The starting design was a 91-residue minibinder that sat with its fourth strand paired against a strand of the target, a DUF4440 domain-containing protein from Micrococcales. Every structure and binding effect described here was predicted by computation, not measured.

Target sequence: MTAITDDLPAQLIHQEHEGWDAVCRGDGGTFYHHAMTPDGVLIVEDGIIERDAAIAALEGQTWDSYTMSEHRIVRLGERAAVLVYRVIAHRASQVLERRMATTYTYVEGRWRVAAHQQTRIR

Starting binder: MEIIEKVKIKNENFEYEQTISKDRIVLKFIDKNGNYASLIAEKKKSDLEEFEKNLKFFFKFLEEKGYLEDLLKVFGLTAEELKEKLKKFFQ

Backbone model:
């Protein structure tokens, strides 16, 4: 186990795409049940989705493919950072393209999602 | 899950993994900068047309990042030949 800040960008990028991989498998609800903080939220165009509702919405949701790129890390301290990136995801005829901001906090030996915000790319 | 074929290509610039099983094909790509692409296709949930579209998207991403030719050299195939080989999963 590397130090908490030793390779922070790699750690957060890894955690983020593990979550996307879980969603693609249909396991997103299970993944985020463990990977979100108790008060975590999703912020989308329609509003704020609280943790339990977000986890329920991710159960059974799938994507066929996705790409992640254009990563940036905004450090908030030793135990908190924001991962910003671009995603393009496909599901049947649907395409999602967003700028993502995921706020991570290090709690109980792992990075957990406190907030995830999606912004439409025009 | 019974794996029929697994190909893993790793060098200093990228890692690519191709896993084909009885009912599922999974492609994964990551480069040294953390650019990532994933494609999962299951026979029960998708057809050839959907797979071709997602495969085109996957290869376009690799081309835009500058890695498609390097990947194809390892396979010894053109892009169309590799696509046709992968499409046989649905045929």
């Amino acid at each position: 186990m590397t130090a908490i800040t030793d390779d922070l960008p790699a750690q957060l990028i890894h955690q983020e795409h593990e979550g996307w991989d879980a969603v693609c498998r249909g396991d997103g609800g299970t993944f985020y049940h463990h990977a979100m903080t108790p008060d975590g939220v999703l912020i989308v165009e329609d509003g704020i989705i609280e943790r339990d509702a977000a986890i329920a919405a991710l159960e059974g949701q799938t994507w066929d493919s996705y790409t992640m790129s254009e990563h940036r890390i905004v450090r908030l301290g030793e135990r908190a950072a924001v991962l910003v990136y671009r995603v393009i995801a496909h599901r049947a005829s649907q395409v999602l393209e967003r700028r993502m901001a995921t706020t991570y906090t290090y709690v109980e030996g792992r990075w957990r999602v406190a907030a995830h915000q999606q912004t439409r790319i025009r | 899950m019974e794996i029929i074929e697994k190909v893993k290509i790793k060098n200093e610039n990228f890692e690519y993994e191709q896993t084909i099983s009885k009912d599922r094909i999974v492609l994964k790509f990551i480069d040294k900068n953390g650019n990532y692409a994933s494609l999962i296709a299951e026979k029960k949930k998708s057809d050839l047309e959907e797979f071709e579209k997602n495969l085109k998207f996957f290869f376009k991403f690799l081309e835009e990042k500058g890695y498609l030719e390097d990947l194809l050299k390892v396979f010894g195939l053109t892009a169309e030949e590799l696509k046709e080989k992968l499409k046989k999963f649905f045929q």

Binder residues Tyr36, Ser38 and Ile40 made backbone hydrogen bonds to target Met68, Tyr66 and Asp64, respectively. Binder Lys28 formed a salt bridge with Asp21 on a target helix, while the binder's first helix brought Lys53, Asn54, Phe57 and Phe61 against the target's sheet and an adjoining loop. Each mutant was compared with the baseline, meaning the best design up to that point.

The first mutant had aspartate in place of Ser38 and tyrosine in place of Phe57. The serine had paired with and rested against target Tyr66, and the phenylalanine had leaned on target His90. Against the baseline, predicted binding was far weaker. No reliable bound arrangement emerged, and both edits were dropped. A carboxylate near target Asp21 could be repelled, but the effects of the two edits could not be separated.

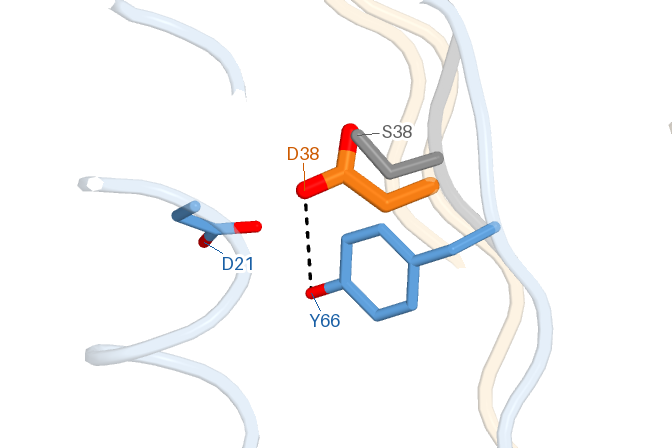
Aspartate (orange) in place of binder Ser38 (gray), with target Asp21 and Tyr66 in blue. These views use one predicted model apiece and draw its polar contacts as dashes; the text counts only contacts that most of the models share.

Next came leucine in place of both Asn54, which hydrogen-bonded to target Ser65, and Phe57, the partner of target His90. In modelled binding, mutant and baseline tied. Leu54 lay against target Asp64 and Leu57 still reached His90, while binder Leu39 lost its contact with target Ser65. New packing may have offset the losses. Neither edit was kept.

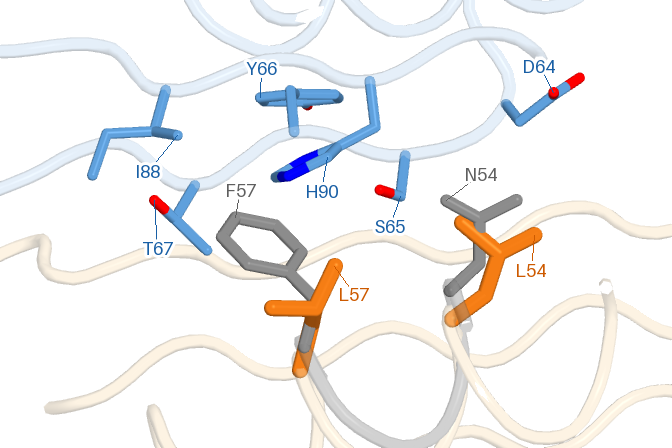
Leucines in place of binder Asn54 and Phe57, with target residues including Asp64, Ser65 and His90.

Tyrosine in place of Ala37 was combined with isoleucine in place of Phe57. The alanine had only grazed target Tyr66 and Thr67, while the phenylalanine had covered target His90. Predicted affinity after these edits was sharply reduced. The binder could not be placed with confidence, and the baseline stood. A large ring may not fit so near the paired strands, though the branched isoleucine could also have been responsible.

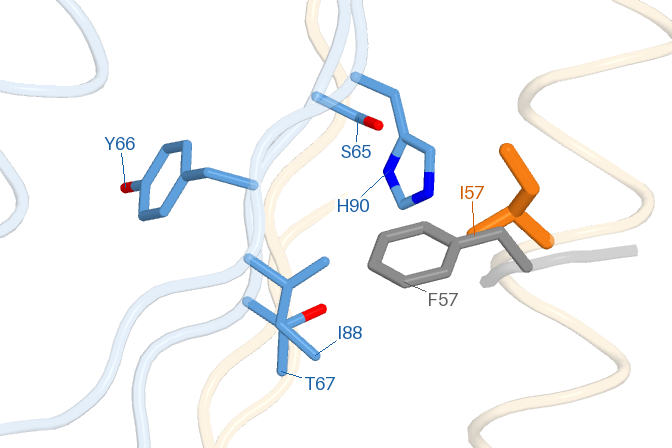
Isoleucine in place of binder Phe57, with target residues including Thr67, Ile88 and His90.

Another mutant carried glutamate in place of Lys45, a loop residue with no lasting target contact, and serine in place of Asn54, the partner of target Ser65. This was likely on par with the baseline, by the prediction, and was not adopted. Glu45 stayed out of the interface, and the shorter Ser54 only brushed target Asp64 and Ser65. In this combination, losing the hydrogen bond carried no evident net cost.

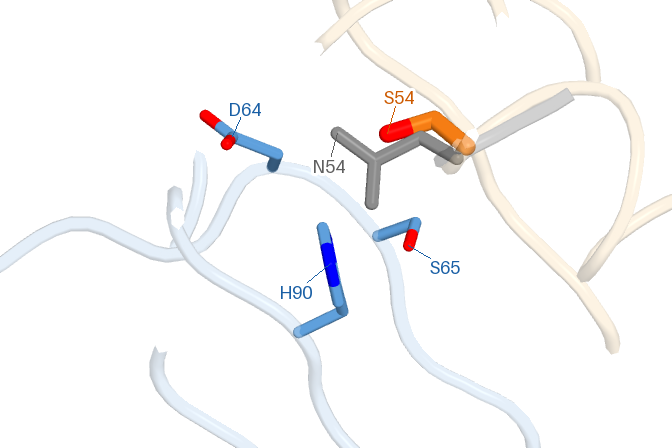
Serine in place of binder Asn54, with target Asp64, Ser65 and His90.

Arginine in place of Lys53 changed a residue that hydrogen-bonded to the backbone of target Ala92. Carrying it, the binder formed a computed interaction that matched that of the baseline, so lysine stayed. Arg53 made only glancing contact with target Ala92 and Ser93, suggesting that the original bond contributed little.

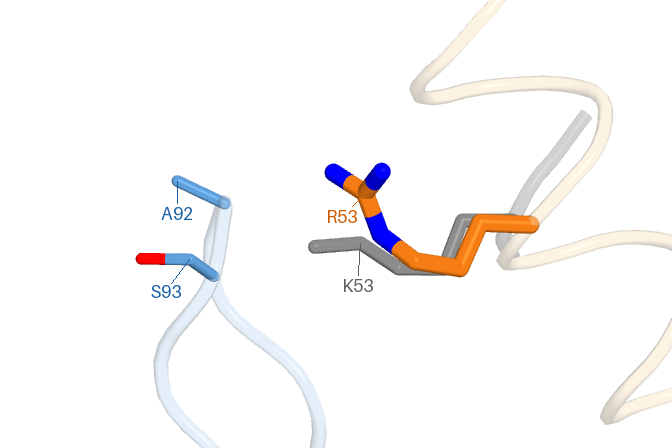
Arginine in place of binder Lys53, with target Ala92 and Ser93.

Lysine in place of Ile40 came with serine in place of Phe61. The isoleucine had touched target Cys24 while pairing with Asp64, and the phenylalanine had lain across target Thr67 and Ser69. On the prediction, this mutant might well bind far less tightly than the baseline. It gave no trustworthy complex and was discarded. Losing the aromatic cover or bringing a positive charge near target Arg25 could each have hurt.

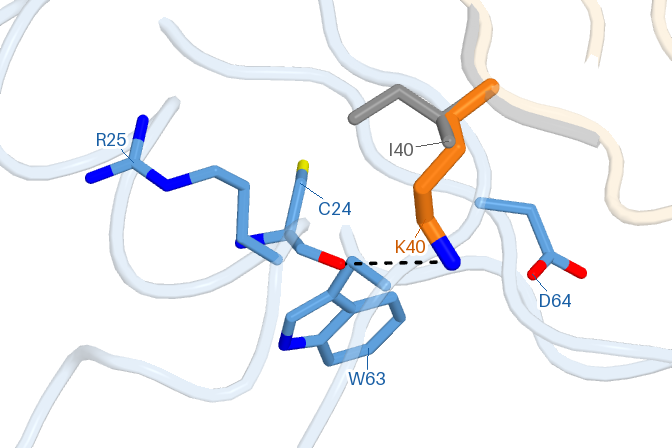
Lysine in place of binder Ile40, with target Cys24, Arg25, Trp63 and Asp64.

Asparagine in place of Ile40 then changed only the residue that touched target Cys24 and paired with Asp64. Versus the baseline, predicted binding was stronger, and this became the new baseline. Asn40 kept the backbone bond but gave up the Cys24 contact, so the contacts did not explain the gain. Possibly a small polar side chain suited the charged surroundings of target Arg25 and Asp64 better than a hydrophobic one.

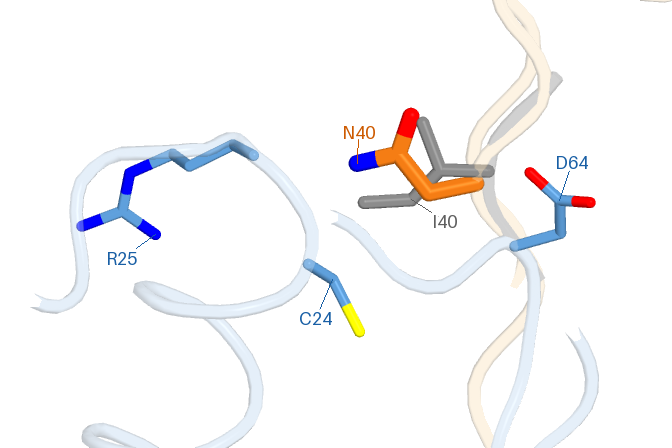
Asparagine in place of binder Ile40, with target Cys24, Arg25 and Asp64.

Serine in place of Asp47 altered a loop position with no regular partner on the target. The computed binding comparison ended level. The serine found no partner either, so the charge there probably mattered little, and the edit was left behind.

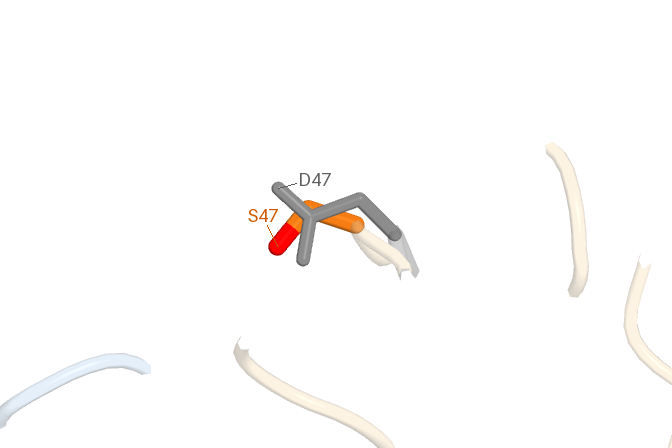
Serine in place of binder Asp47, with no target residue near enough to show.

Isoleucine in place of Tyr36 removed a ring that lay against target His17 and Tyr66 and hydrogen-bonded to Asp21. Expected affinity was essentially unchanged. Ile36 preserved the backbone bond to target Met68 and nestled against His17, Tyr66 and Met68, but made no bond to Asp21. Hydrophobic packing and strand pairing apparently sufficed here. The baseline retained tyrosine.

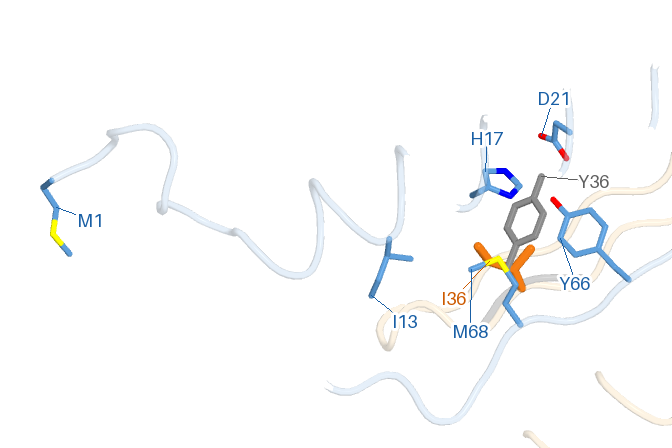
Isoleucine in place of binder Tyr36, with target residues including His17, Asp21, Tyr66 and Met68.

Threonine in place of Asn11 fell on the binder's first strand, at a site without persistent target contact. The modelled result was a binder likely on par with the baseline. Threonine generally suits strands, but it engaged the target no more than asparagine had, and it was not kept.

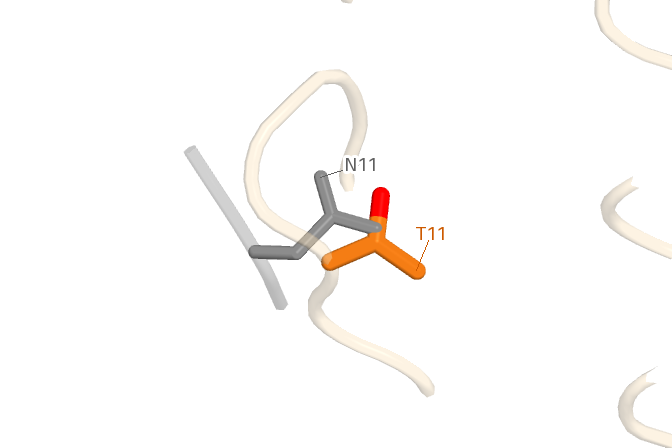
Threonine in place of binder Asn11, with no target residue within drawing range.

Methionine in place of Ala41, on the pairing strand, was tried with phenylalanine in place of Val74, on the second helix. Neither original residue had touched the target consistently. With both edits, the binder formed a predicted interaction stronger than the baseline's, and both were carried forward alongside Asn40. Met41 reached target Asp64, Phe74 made no stable target contact, and binder Glu50 no longer sat close to the like-charged Asp64. Added packing and less repulsion were plausible reasons, although an indirect contribution from Phe74 could not be excluded.

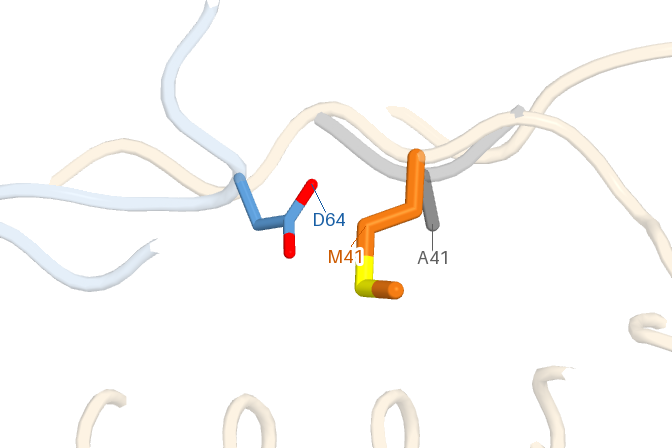
Methionine in place of binder Ala41, with target Asp64.

Tyrosine in place of Gly34 added a ring where the binder had only skimmed target Ile13, Met68 and His71. Taken alone, this edit might well leave binding as tight as the baseline's, according to the prediction. Tyr34 settled against target Ala10 and Ile13, but binder Tyr36 lost its hydrogen bond to target Asp21 and its packing on Asp21 and Tyr66. One patch seemed to have been traded for another, and glycine stayed.

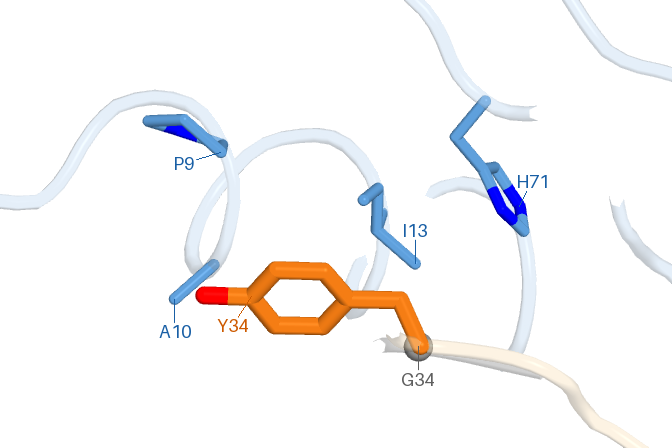
Tyrosine in place of binder Gly34, with target Pro9, Ala10, Ile13 and His71.

Glycine in place of Glu50, which lightly touched target Ala92, was paired with arginine in place of Phe57, which rested on target His90. Set against the baseline, computed binding was equivalent. Gly50 had no lasting contact, Arg57 both lay against and hydrogen-bonded to His90, and binder Phe61 lost touch with target Ser69. Arginine's flat guanidinium group may have stood in for the ring. Neither edit was retained.

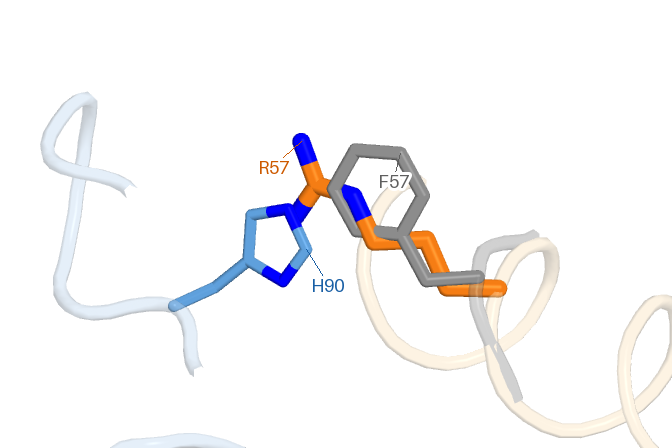
Arginine in place of binder Phe57, with target His90.

Leucine in place of Asn54 was then made as a single edit. In this baseline, the asparagine both hydrogen-bonded to and packed against target Ser65. In predicted binding, the advantage went to the baseline. Leu54 touched target His90 instead, which probably did not repay the lost polar contact. The earlier tie with this edit had involved Leu57 and a different baseline, and either could have masked the cost.

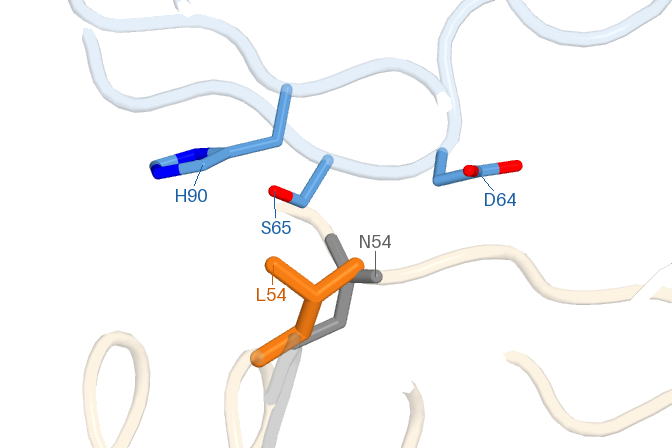
Leucine in place of binder Asn54, with target Asp64, Ser65 and His90.

Lysine in place of Ile30, which just reached target His17, came with leucine in place of Phe51, which had no regular target contact. Modelled affinity stayed about the same. Neither new side chain held on to the target, though binder Lys53 regained a hydrogen bond to the backbone of target Ala92 that this baseline lacked. That bond again appeared to count for little, and the edits were set aside.

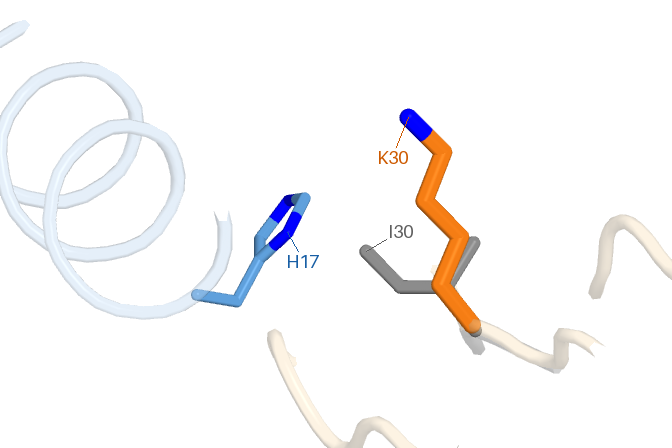
Lysine in place of binder Ile30, with target His17.

Threonine in place of Ser38 added a methyl group to the residue that paired with and pressed against target Tyr66. The prediction made this likely a poorer binder than the baseline, so serine remained. Thr38 kept the same contacts, which left the loss unexplained. The middle of the paired strand may have had too little room for a branched side chain.

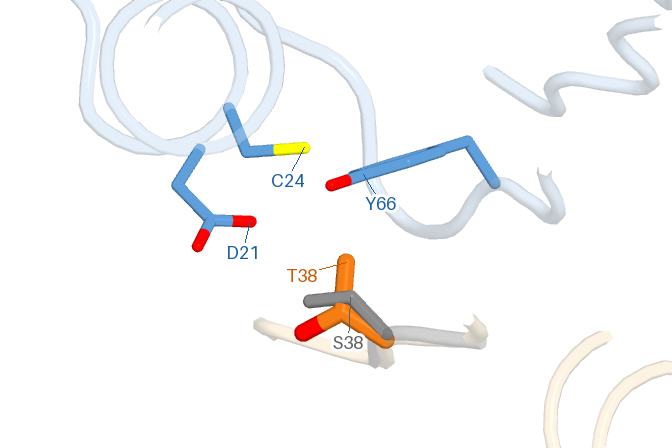
Threonine in place of binder Ser38, with target Asp21, Cys24 and Tyr66.

Serine in place of Asn54, this time alone, shortened the side chain that bonded to and lay against target Ser65. Carrying it, the binder formed a computed interaction weaker than the baseline's, and the edit was dropped. Ser54 only grazed target Asp64 and Ser65, suggesting that polarity without enough reach was insufficient. Its earlier tie had come with Glu45 and before the retained edits, so the value of Asn54 seemed to depend on context.

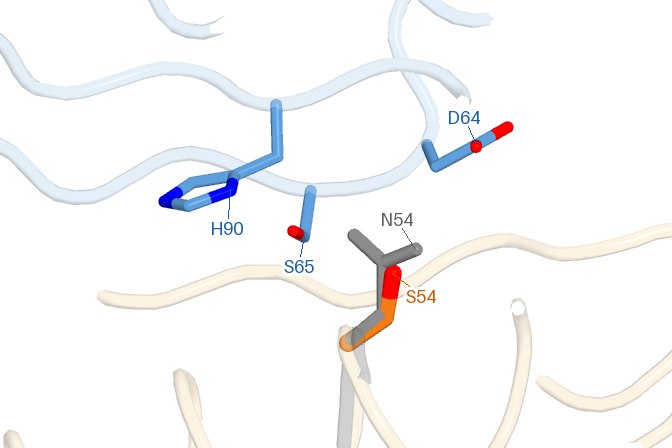
Serine in place of binder Asn54, shown beside target Asp64, Ser65 and His90.

The best design overall had asparagine in place of Ile40, methionine in place of Ala41 and phenylalanine in place of Val74. It was predicted to bind far better than the starting design, with a confidently modelled interface.

Final binder: MEIIEKVKIKNENFEYEQTISKDRIVLKFIDKNGNYASLNMEKKKSDLEEFEKNLKFFFKFLEEKGYLEDLLKFFGLTAEELKEKLKKFFQ

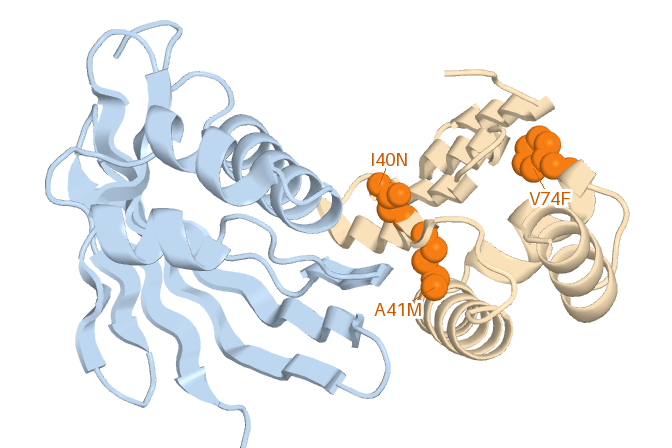
The final complex, with the target pale blue, the binder pale orange and the edited side chains Asn40, Met41 and Phe74 as orange spheres.

For this target, the predictions favored a binder strand whose positions 36, 38 and 40 paired with the backbone of target Met68, Tyr66 and Asp64. Position 36 took a bulky packing residue, either tyrosine or isoleucine, while 38 did best as a small serine and 40 as a neutral, polar asparagine. Methionine at 41 reached target Asp64 and was favored together with Phe74. Around that strand, the best design kept Lys28 opposite target Asp21, Leu39 and Asn54 on target Ser65, and the Phe61 ring over target Thr67 and Ser69. Binder position 57 covered target His90 with phenylalanine, although leucine and arginine were tolerated in the combinations tried.

The predictions argued against threonine at binder position 38 and, in the improved design, against leucine or serine at 54. The largest predicted losses came from pairs of edits, which were therefore combinations to avoid: Asp38 with Tyr57, Tyr37 with Ile57, and Lys40 with Ser61. Each put charge or bulk on the pairing strand while also changing an aromatic residue on the binder's first helix.